# Side-chain replacements in a minibinder against a DUF6869 protein

Target, a DUF6869 domain-containing protein from Gammaproteobacteria: MTEIELETIAHDFIKENEQPFDYELNQLPALDESPYSWADDLILSLTVRAPDQLWDIILTILHKDPPISVLAVLAAGPLEDYLATNNEEFIVNVENRAKEDPKFASLLAGVWQNRMTDETWARVQKVWDRSGWDGIPNE

Starting design, a 66-residue minibinder: SVEERIEELQEEIKELAEEIREFLEEAKEKNGGGSMSKSDRGEEIPLYAKLQALYIKYQFYKELAQ

A model of the two together, with the target as the first chain:
């Protein structure tokens, strides 16, 4: 995947997810026809078809320094799905990156256990930095 | 199947929505009906983000079923 393709996908993912989520707790959402939602769909499809490309997209989005709403969705969606495969190579990638990249260690703290085995989950918890998710400033 | 995945996502969304309602009620009780603490607002973000991630999956599979 080219740098231009990565940049386009990352830009549109951020545009789709940068607004605070307006949640109505008692109903399912209507189908979204946003011009940016194609990036969400592509990223979901890459989880299965091309996890190495998904990894590159996750890192590209992270390092554009998007709002916390985008980072939280990136963690609870794509990054969590990447880990939920329980693939040893993927958990090693996550461990190595978290040790080298404070932004990634902070992002990782937004992931839920989902379908991760207890072993995978324990490894995630050993390398994450939860400090960025507590005491978020009032807007 | 796509239909089974949609049903699973609907159930996950319902369960998370209930969790969020309980969180909001507990946060409200702790603050006497006032604004949430900074700690509670920090905990709120992962909940709504997870819900948004589920909504994205739900819409993806709904479009596949069309």
């Amino acid at each position: 995947m080219t740098e231009i393709e990565l940049e386009t996908i990352a830009h549109d993912f951020i545009k789709e997810n940068e607004q605070p989520f307006d949640y109505e707790l008692n109903q399912l959402p209507a189908l979204d026809e946003s011009p940016y939602s194609w990036a969400d769909d592509l990223i979901l499809s890459l989880t299965v078809r091309a996890p190495d490309q998904l990894w590159d997209i996750i890192l590209t989005i992270l390092h554009k320094d998007p709002p916390i709403s985008v980072l939280a969705v990136l963690a609870a969606g794509p990054l969590e799905d990447y880990l939920a495969t329980n693939n040893e190579e993927f958990i090693v990638n996550v461990e190595n990156r978290a040790k080298e990249d404070p932004k990634f260690a902070s992002l990782l703290a937004g992931v839920w256990q989902n379908r991760m085995t207890d072993e995978t989950w324990a490894r995630v918890q050993k390398v994450w930095d939860r400090s960025g998710w507590d005491g978020i400033p009032n807007e | 199947s796509v239909e089974e995945r949609i049903e699973e996502l609907q159930e996950e969304i319902k369960e998370l929505a209930e969790e969020i309602r309980e969180f909001l009620e507990e946060a409200k009780e702790k603050n006497g009906g006032g604004s949430m603490s900074k700690s509670d607002r920090g905990e709120e973000i992962p909940l709504y983000a997870k819900l948004q991630a589920l909504y994205i999956k739900y819409q993806f599979y709904k479009e596949l079923a069309q």

Binder helix 2 lies across target A72, V73 and A76, reaching the aromatic F21, Y23, W112 and W133 and the acidic D40, D41, E80 and D81. Binder helix 1 meets the target loop carrying L25 and L28.

All structures and changes in binding described here come from computation, not measurement. Each variant makes replacements in the baseline, the best binder so far, which is initially the starting design.

## 1. I56→S and F60→V

Binder I56 rests against target D40 and L44, and binder F60 against target D41 and L44. With both replaced, computed binding goes down sharply. The valine keeps both partners, but the serine only grazes D40. Lost nonpolar packing at position 56 is a plausible cause, although the replacements are not separated.

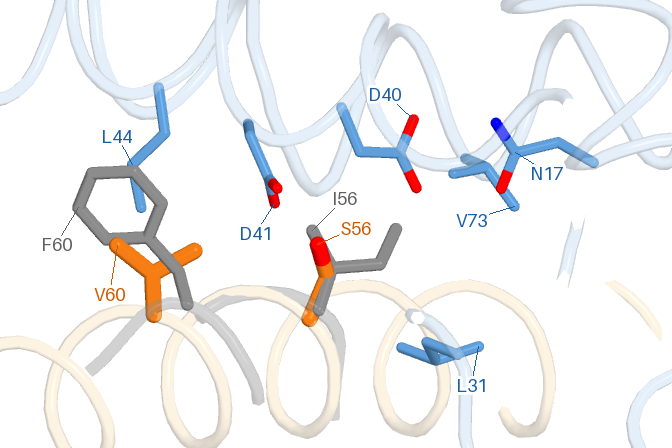
I56→S and F60→V near target D40, D41 and L44, with old side chains gray, new ones orange and target residues blue. In every panel, a dashed line is a polar contact in that particular model; only those that persist from model to model count as bonds in the text.

## 2. S39→A and L47→Q

Binder S39 has no stable partner, while L47 lies against target W112. Predicted binding is greatly reduced. The alanine makes no lasting contact and the glutamine still meets W112, but a polar amide probably suits the indole ring less well than leucine does.

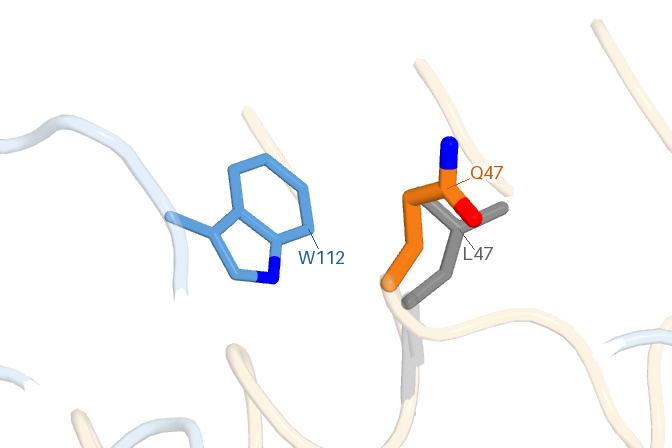
L47→Q beside target W112.

## 3. I20→A, A53→E and Q59→F

Binder I20 touches target L25, binder A53 touches target A76, and binder Q59 meets target L31 and D32, hydrogen-bonding to the latter's backbone. The combination is computed to be strongly unfavorable. The alanine loses L25, and the phenylalanine spreads along target L31 to P35 without the hydrogen bond. The glutamate sits near target D81, so repulsion may compound the lost packing.

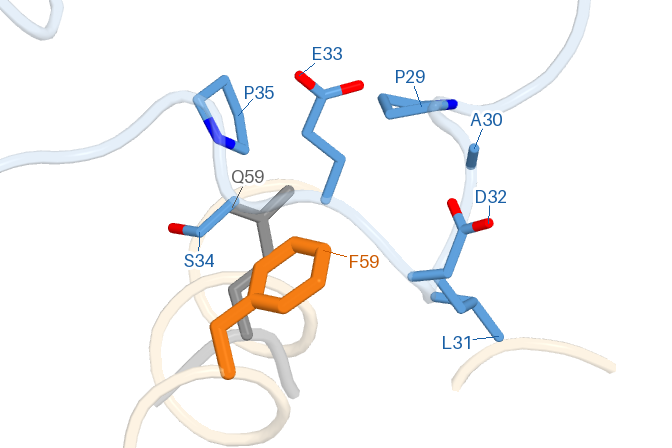
Q59→F along target residues P29 to P35.

## 4. E43→L and A49→L

Binder E43 makes no lasting contact, whereas A49 sits against target A72 and V73. Computed binding falls steeply. The binder cannot be placed reliably, so its new contacts are unknown. Leucine may be too large for the space that holds alanine's methyl group.

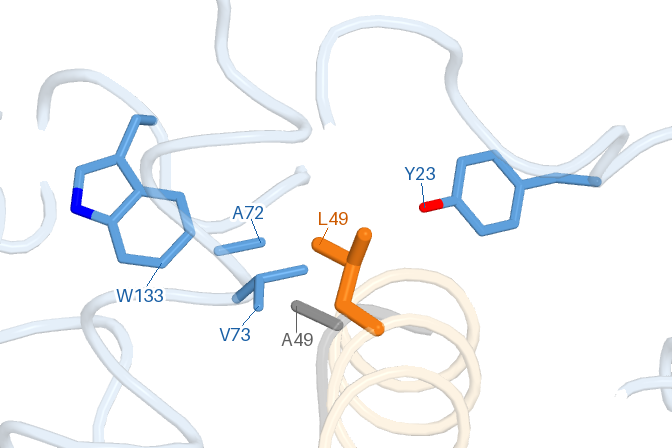
A49→L with target A72 and V73.

## 5. P46→K and Y55→A

Binder P46 lies on target W133, and binder Y55 on target Y23 and P29. Predicted binding is improved, and this variant becomes the baseline. The lysine keeps W133 and hydrogen-bonds to the backbone of target A109, despite approaching the positive target R130. The alanine meets target P29 and L31. The added bond, an easier fit against the loop, or both could be responsible.

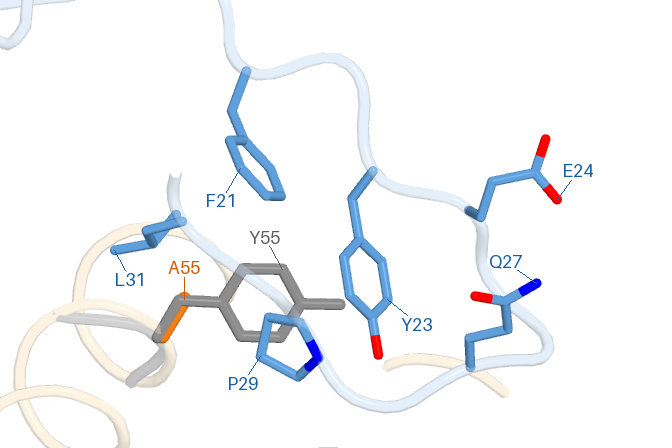
Y55→A among target Y23, P29 and L31.

## 6. G42→L, Y48→L and L51→M

Binder G42 grazes target W133, binder Y48 grazes target F21 and L25, and binder L51 contacts target Y23. Predicted binding is essentially unchanged. The leucines at 42 and 48 meet W133 and Y23 respectively, and the methionine reaches target F21, Y23 and P29. Helix 1 loses contacts with target L25 and L28, perhaps offsetting these gains. The replacements are not kept.

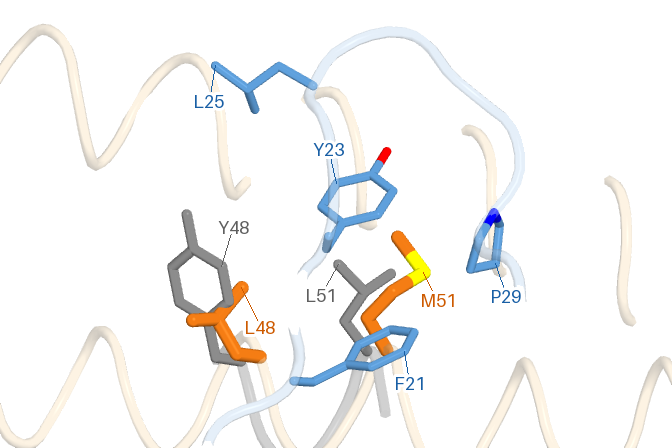
L51→M and Y48→L near target F21, Y23, L25 and P29.

## 7. R21→K, L51→I and F60→E

Binder R21 touches target L25 and hydrogen-bonds to its backbone, binder L51 meets target Y23, and binder F60 covers target D41 and L44. Computed binding goes down by a large margin. The binder shifts, the lysine loses L25, the isoleucine moves to target P29, and the glutamate retains only L44. The lost loop contacts and an extra negative charge near an acidic surface may both contribute.

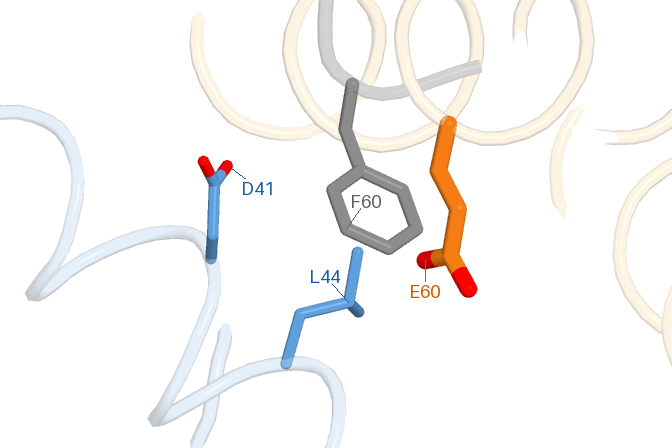
F60→E beside target D41 and L44.

## 8. Q52→V, A53→V and Q59→F

In this baseline, binder Q52 contacts target F21 and V73, binder A53 contacts target A76, and binder Q59 skims target L31. Computed binding holds about level, and the baseline stands. The binder repositions, with V52 adding target Y36, V53 adding target V73 and G77, and F59 extending to target P35. Since Q59→F is tolerated here, the other replacements are likelier causes of the loss in variant 3.

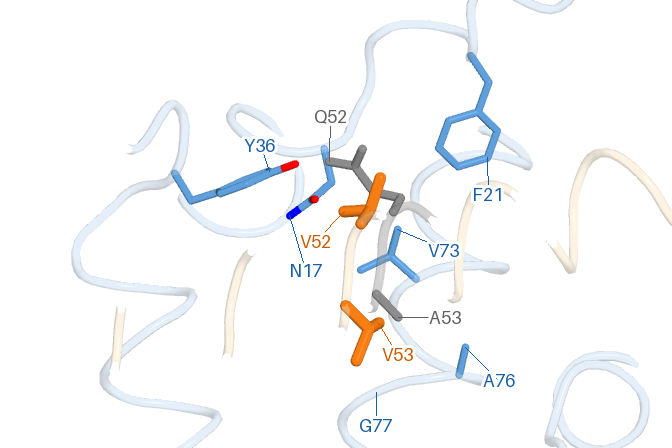
Q52→V and A53→V near target F21, Y36, V73, A76 and G77.

## 9. E43→R and F60→M

Binder E43 lacks a stable partner, and F60 lies over target D41 and L44. The pair is computed to be roughly neutral and is not carried forward. The arginine finds no partner either, while the methionine keeps L44, suggesting that position 60 does not need an aromatic ring.

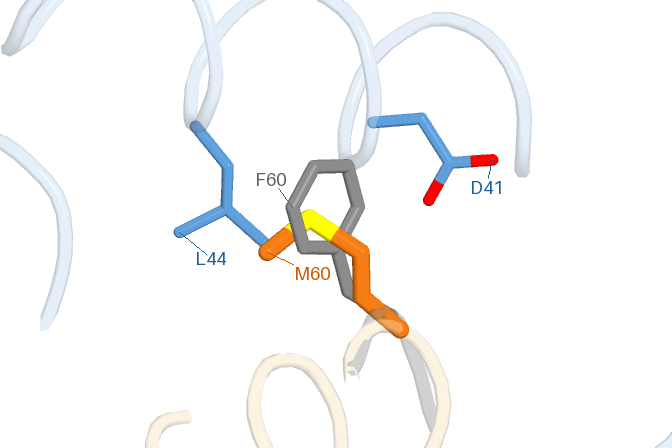
F60→M beside target D41 and L44.

## 10. K50→R, L51→F and Q52→Y

Binder K50 lies along target A76 and W112 and forms a salt bridge with target E80. Binder L51 touches target Y23, and binder Q52 touches target F21 and V73. Predicted binding is reduced. The arginine keeps E80 and W112 but loses A76. Both new rings add loop contacts, and the tyrosine hydrogen-bonds to target N17, so the contacts give no clear explanation.

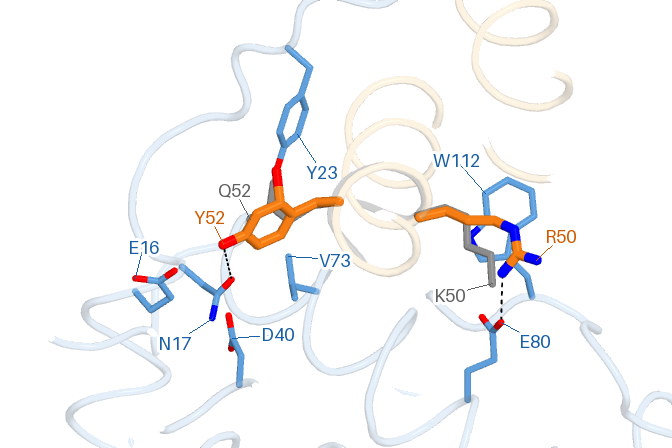
Q52→Y and K50→R with target N17, V73, E80 and W112.

## 11. A49→V and K50→I

Binder A49 faces target A72 and V73, while its neighbor K50 engages target A76, E80 and W112. Replacing both is computed to be highly unfavorable, and no dependable binding arrangement emerges. Isoleucine cannot form the salt bridge, and branched valine may crowd the target helix.

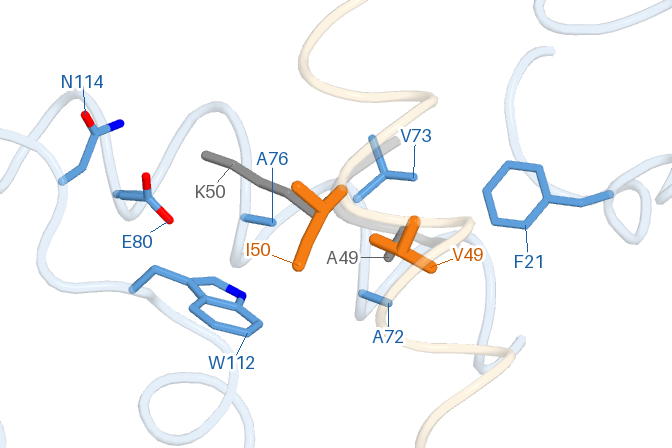
A49→V and K50→I with target A72, V73, E80 and W112.

## 12. K38→Q and I56→L

Binder K38 brushes target W133 and D134, and binder I56 rests on target D40. Computed binding goes down. The glutamine meets target G135 and the leucine keeps D40, but nearby binder A55 and Y58 lose target L31 and L28. Different branching at position 56 might disturb that packing, though the removed charge could also matter.

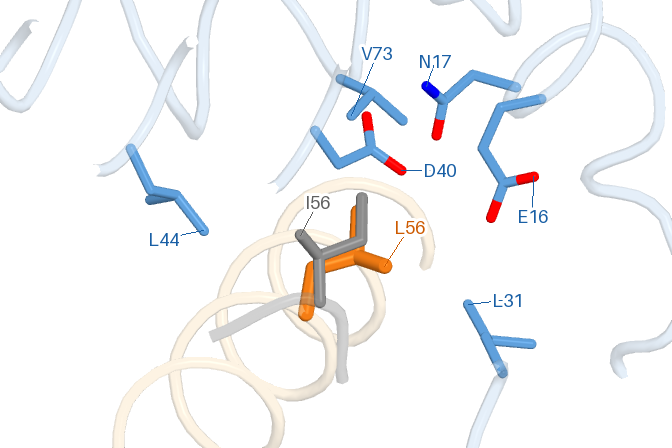
I56→L near target L31, D40 and L44.

## 13. I20→V and R21→Y

Binder I20 and R21 both contact target L25, the arginine also bonding to its backbone. This variant is computed to be unfavorable. The shorter valine loses steady contact, and the tyrosine only skims L25, without the hydrogen bond. A looser hold on this loop is the likely cost.

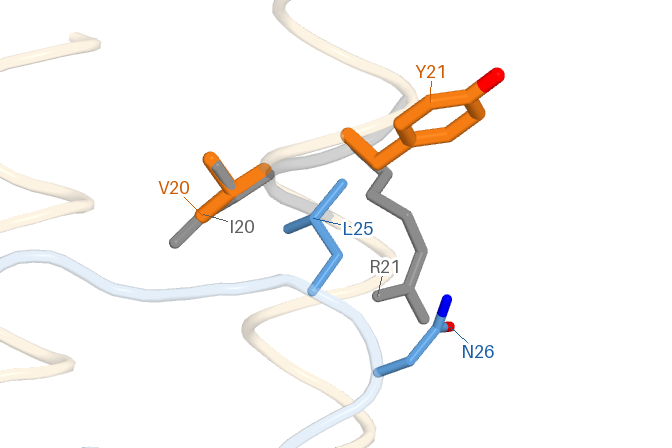
R21→Y and I20→V beside target L25 and N26.

## 14. E7→A, S39→A and K46→R

Binder E7 has no stable partner, and S39 grazes target D134. Binder K46 touches target W133 and bonds to the backbone of target A109. Predicted binding stays about the same, so the baseline is retained. Neither alanine engages the target. The arginine trades the lysine's contacts for a salt bridge with D134, apparently an even exchange. Tolerance of S39→A here points to L47→Q as the problem in variant 2.

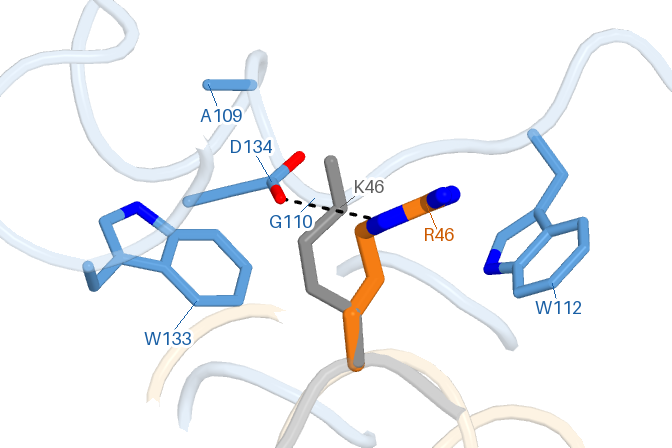
K46→R among target A109, W133 and D134.

## 15. A49→S and F60→D

Binder A49 abuts target A72 and V73, and binder F60 abuts target D41 and L44. Computed binding drops substantially, and the binder's placement becomes uncertain. Serine may bring a hydroxyl into a tight nonpolar site, and aspartate may be repelled by D41, but there are no reliable contacts to test either idea.

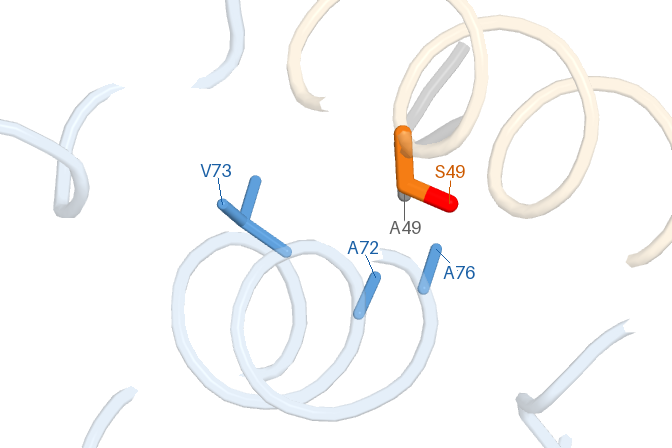
A49→S with target A72, V73 and A76.

## 16. K38→L and I45→E

Binder K38 lightly touches target W133 and D134, while binder I45 leans on target I68. Predicted binding is reduced. The leucine only brushes D134, and the glutamate lies against target I68 and A72, a nonpolar patch that probably suits a carboxylate poorly. As in variant 12, losing the lysine may contribute.

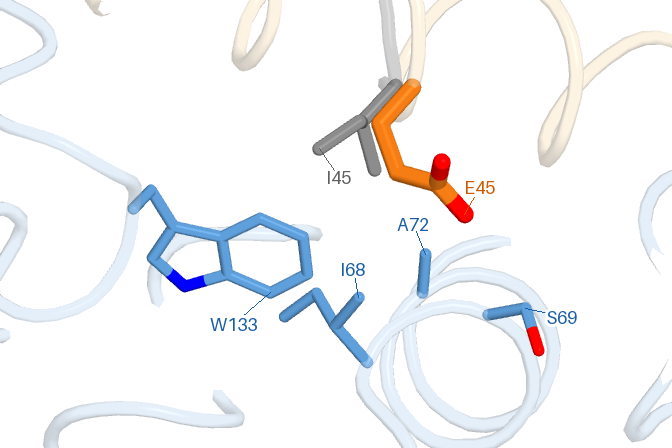
I45→E near target I68, S69 and A72.

## 17. Y48→L and A49→Y

Binder Y48 skims target F21 and L25, and binder A49 sits on target A72 and V73. The result is a large reduction in predicted binding. The leucine meets target Y23, and the new tyrosine spans target F21, S69, A72 and V73. Because Y48→L is tolerated in variant 6, bulk at position 49 is the likelier cause, despite the wider contact.

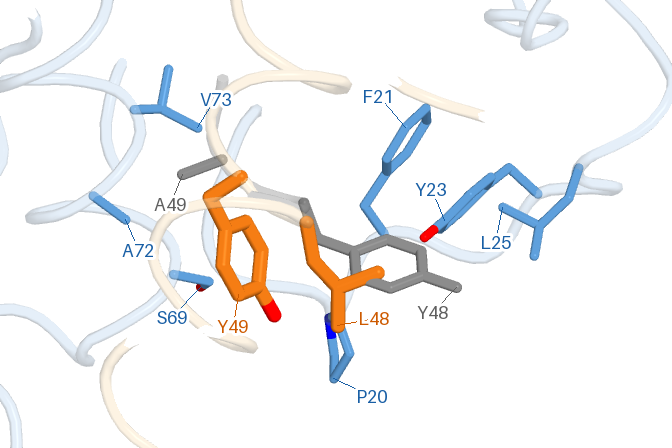
A49→Y and Y48→L among target F21, Y23, S69, A72 and V73.

## 18. Q52→R and F60→A

Binder Q52 lies against target F21 and V73, and binder F60 against target D41 and L44. Computed binding goes up, and both replacements enter the baseline. The arginine keeps F21 and V73, forms salt bridges with target E16 and D40, and hydrogen-bonds to target N17. The alanine hardly reaches L44. Charge pairing at position 52 probably outweighs the lost packing, although neither replacement is tested alone.

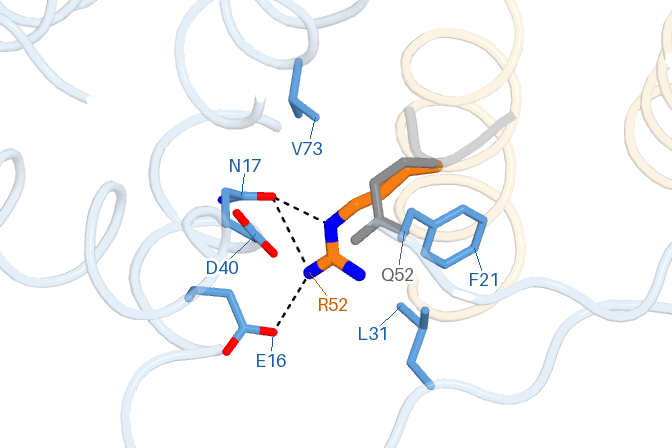
Q52→R among target E16, N17, F21, D40 and V73.

## 19. A17→L, Y48→V and A49→G

Binder A17 and Y48 now both touch target L25, and binder A49 touches target A72 and V73. The set is computed to be favorable and becomes the baseline. The leucine stays on L25, the valine meets target F21 and Y23, and the glycine only grazes the target helix. Binder R52 loses its salt bridge with target E16 but gains hydrogen bonds to the backbone of target N17 and Q19. Smaller residues at 48 and 49 may let helix 2 settle better, though the three effects cannot be separated.

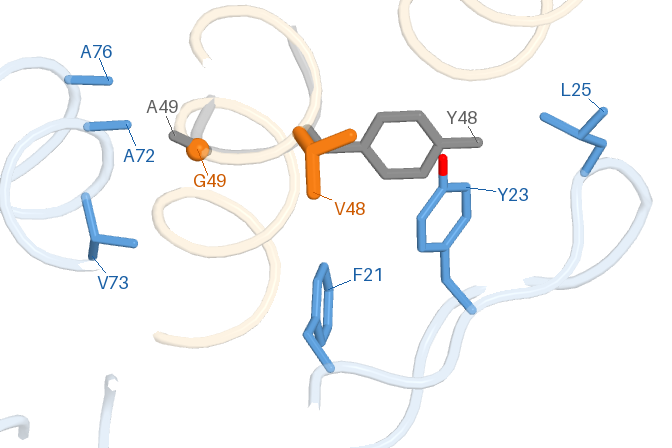
A49→G and Y48→V near target F21, Y23, A72 and V73.

## The resulting design

Variant 19 is the best overall: SVEERIEELQEEIKELLEEIREFLEEAKEKNGGGSMSKSDRGEEIKLVGKLRALAIKYQAYKELAQ

It carries A17→L, P46→K, Y48→V, A49→G, Q52→R, Y55→A and F60→A. Its predicted binding is greatly improved over the start, and its interface is modelled with confidence.

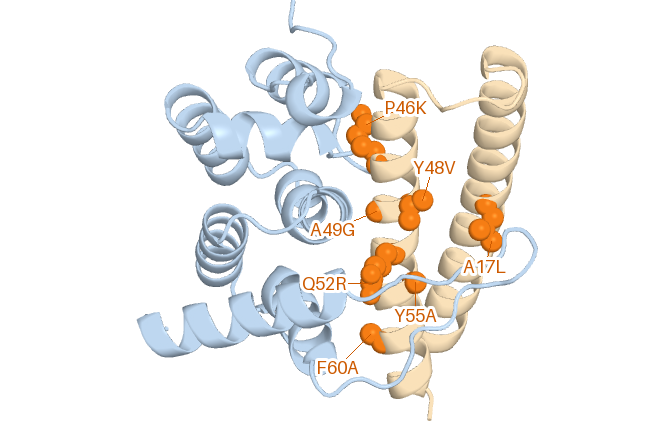
The final complex, with the target pale blue, the binder pale orange and side chains that differ from the start as orange spheres.

## What the target wants from a binder

Because replacements are made in groups, preferences at single positions are inferences. Along binder helix 2, the predictions favor positive side chains that reach target acids: R52 by the E16, N17 and D40 patch, K50 by E80, and K57, which is never varied, by D81. They favor glycine or alanine at position 49, facing target A72 and V73.

Nonpolar packing surrounds this center. The predictions favor keeping binder I45 on target I68, binder L47 on target W112, and binder I56 by target D40 and L44, with binder I20 and R21 holding target L25. Large aromatic residues appear dispensable at binder positions 48, 55 and 60.

Predicted binding falls in every variant with a residue larger than alanine at 49, an acid at 45, 53 or 60, or a polar residue at 47 or 56, so these are best avoided. Overall, the predictions favor close fit and complementary charge over added bulk.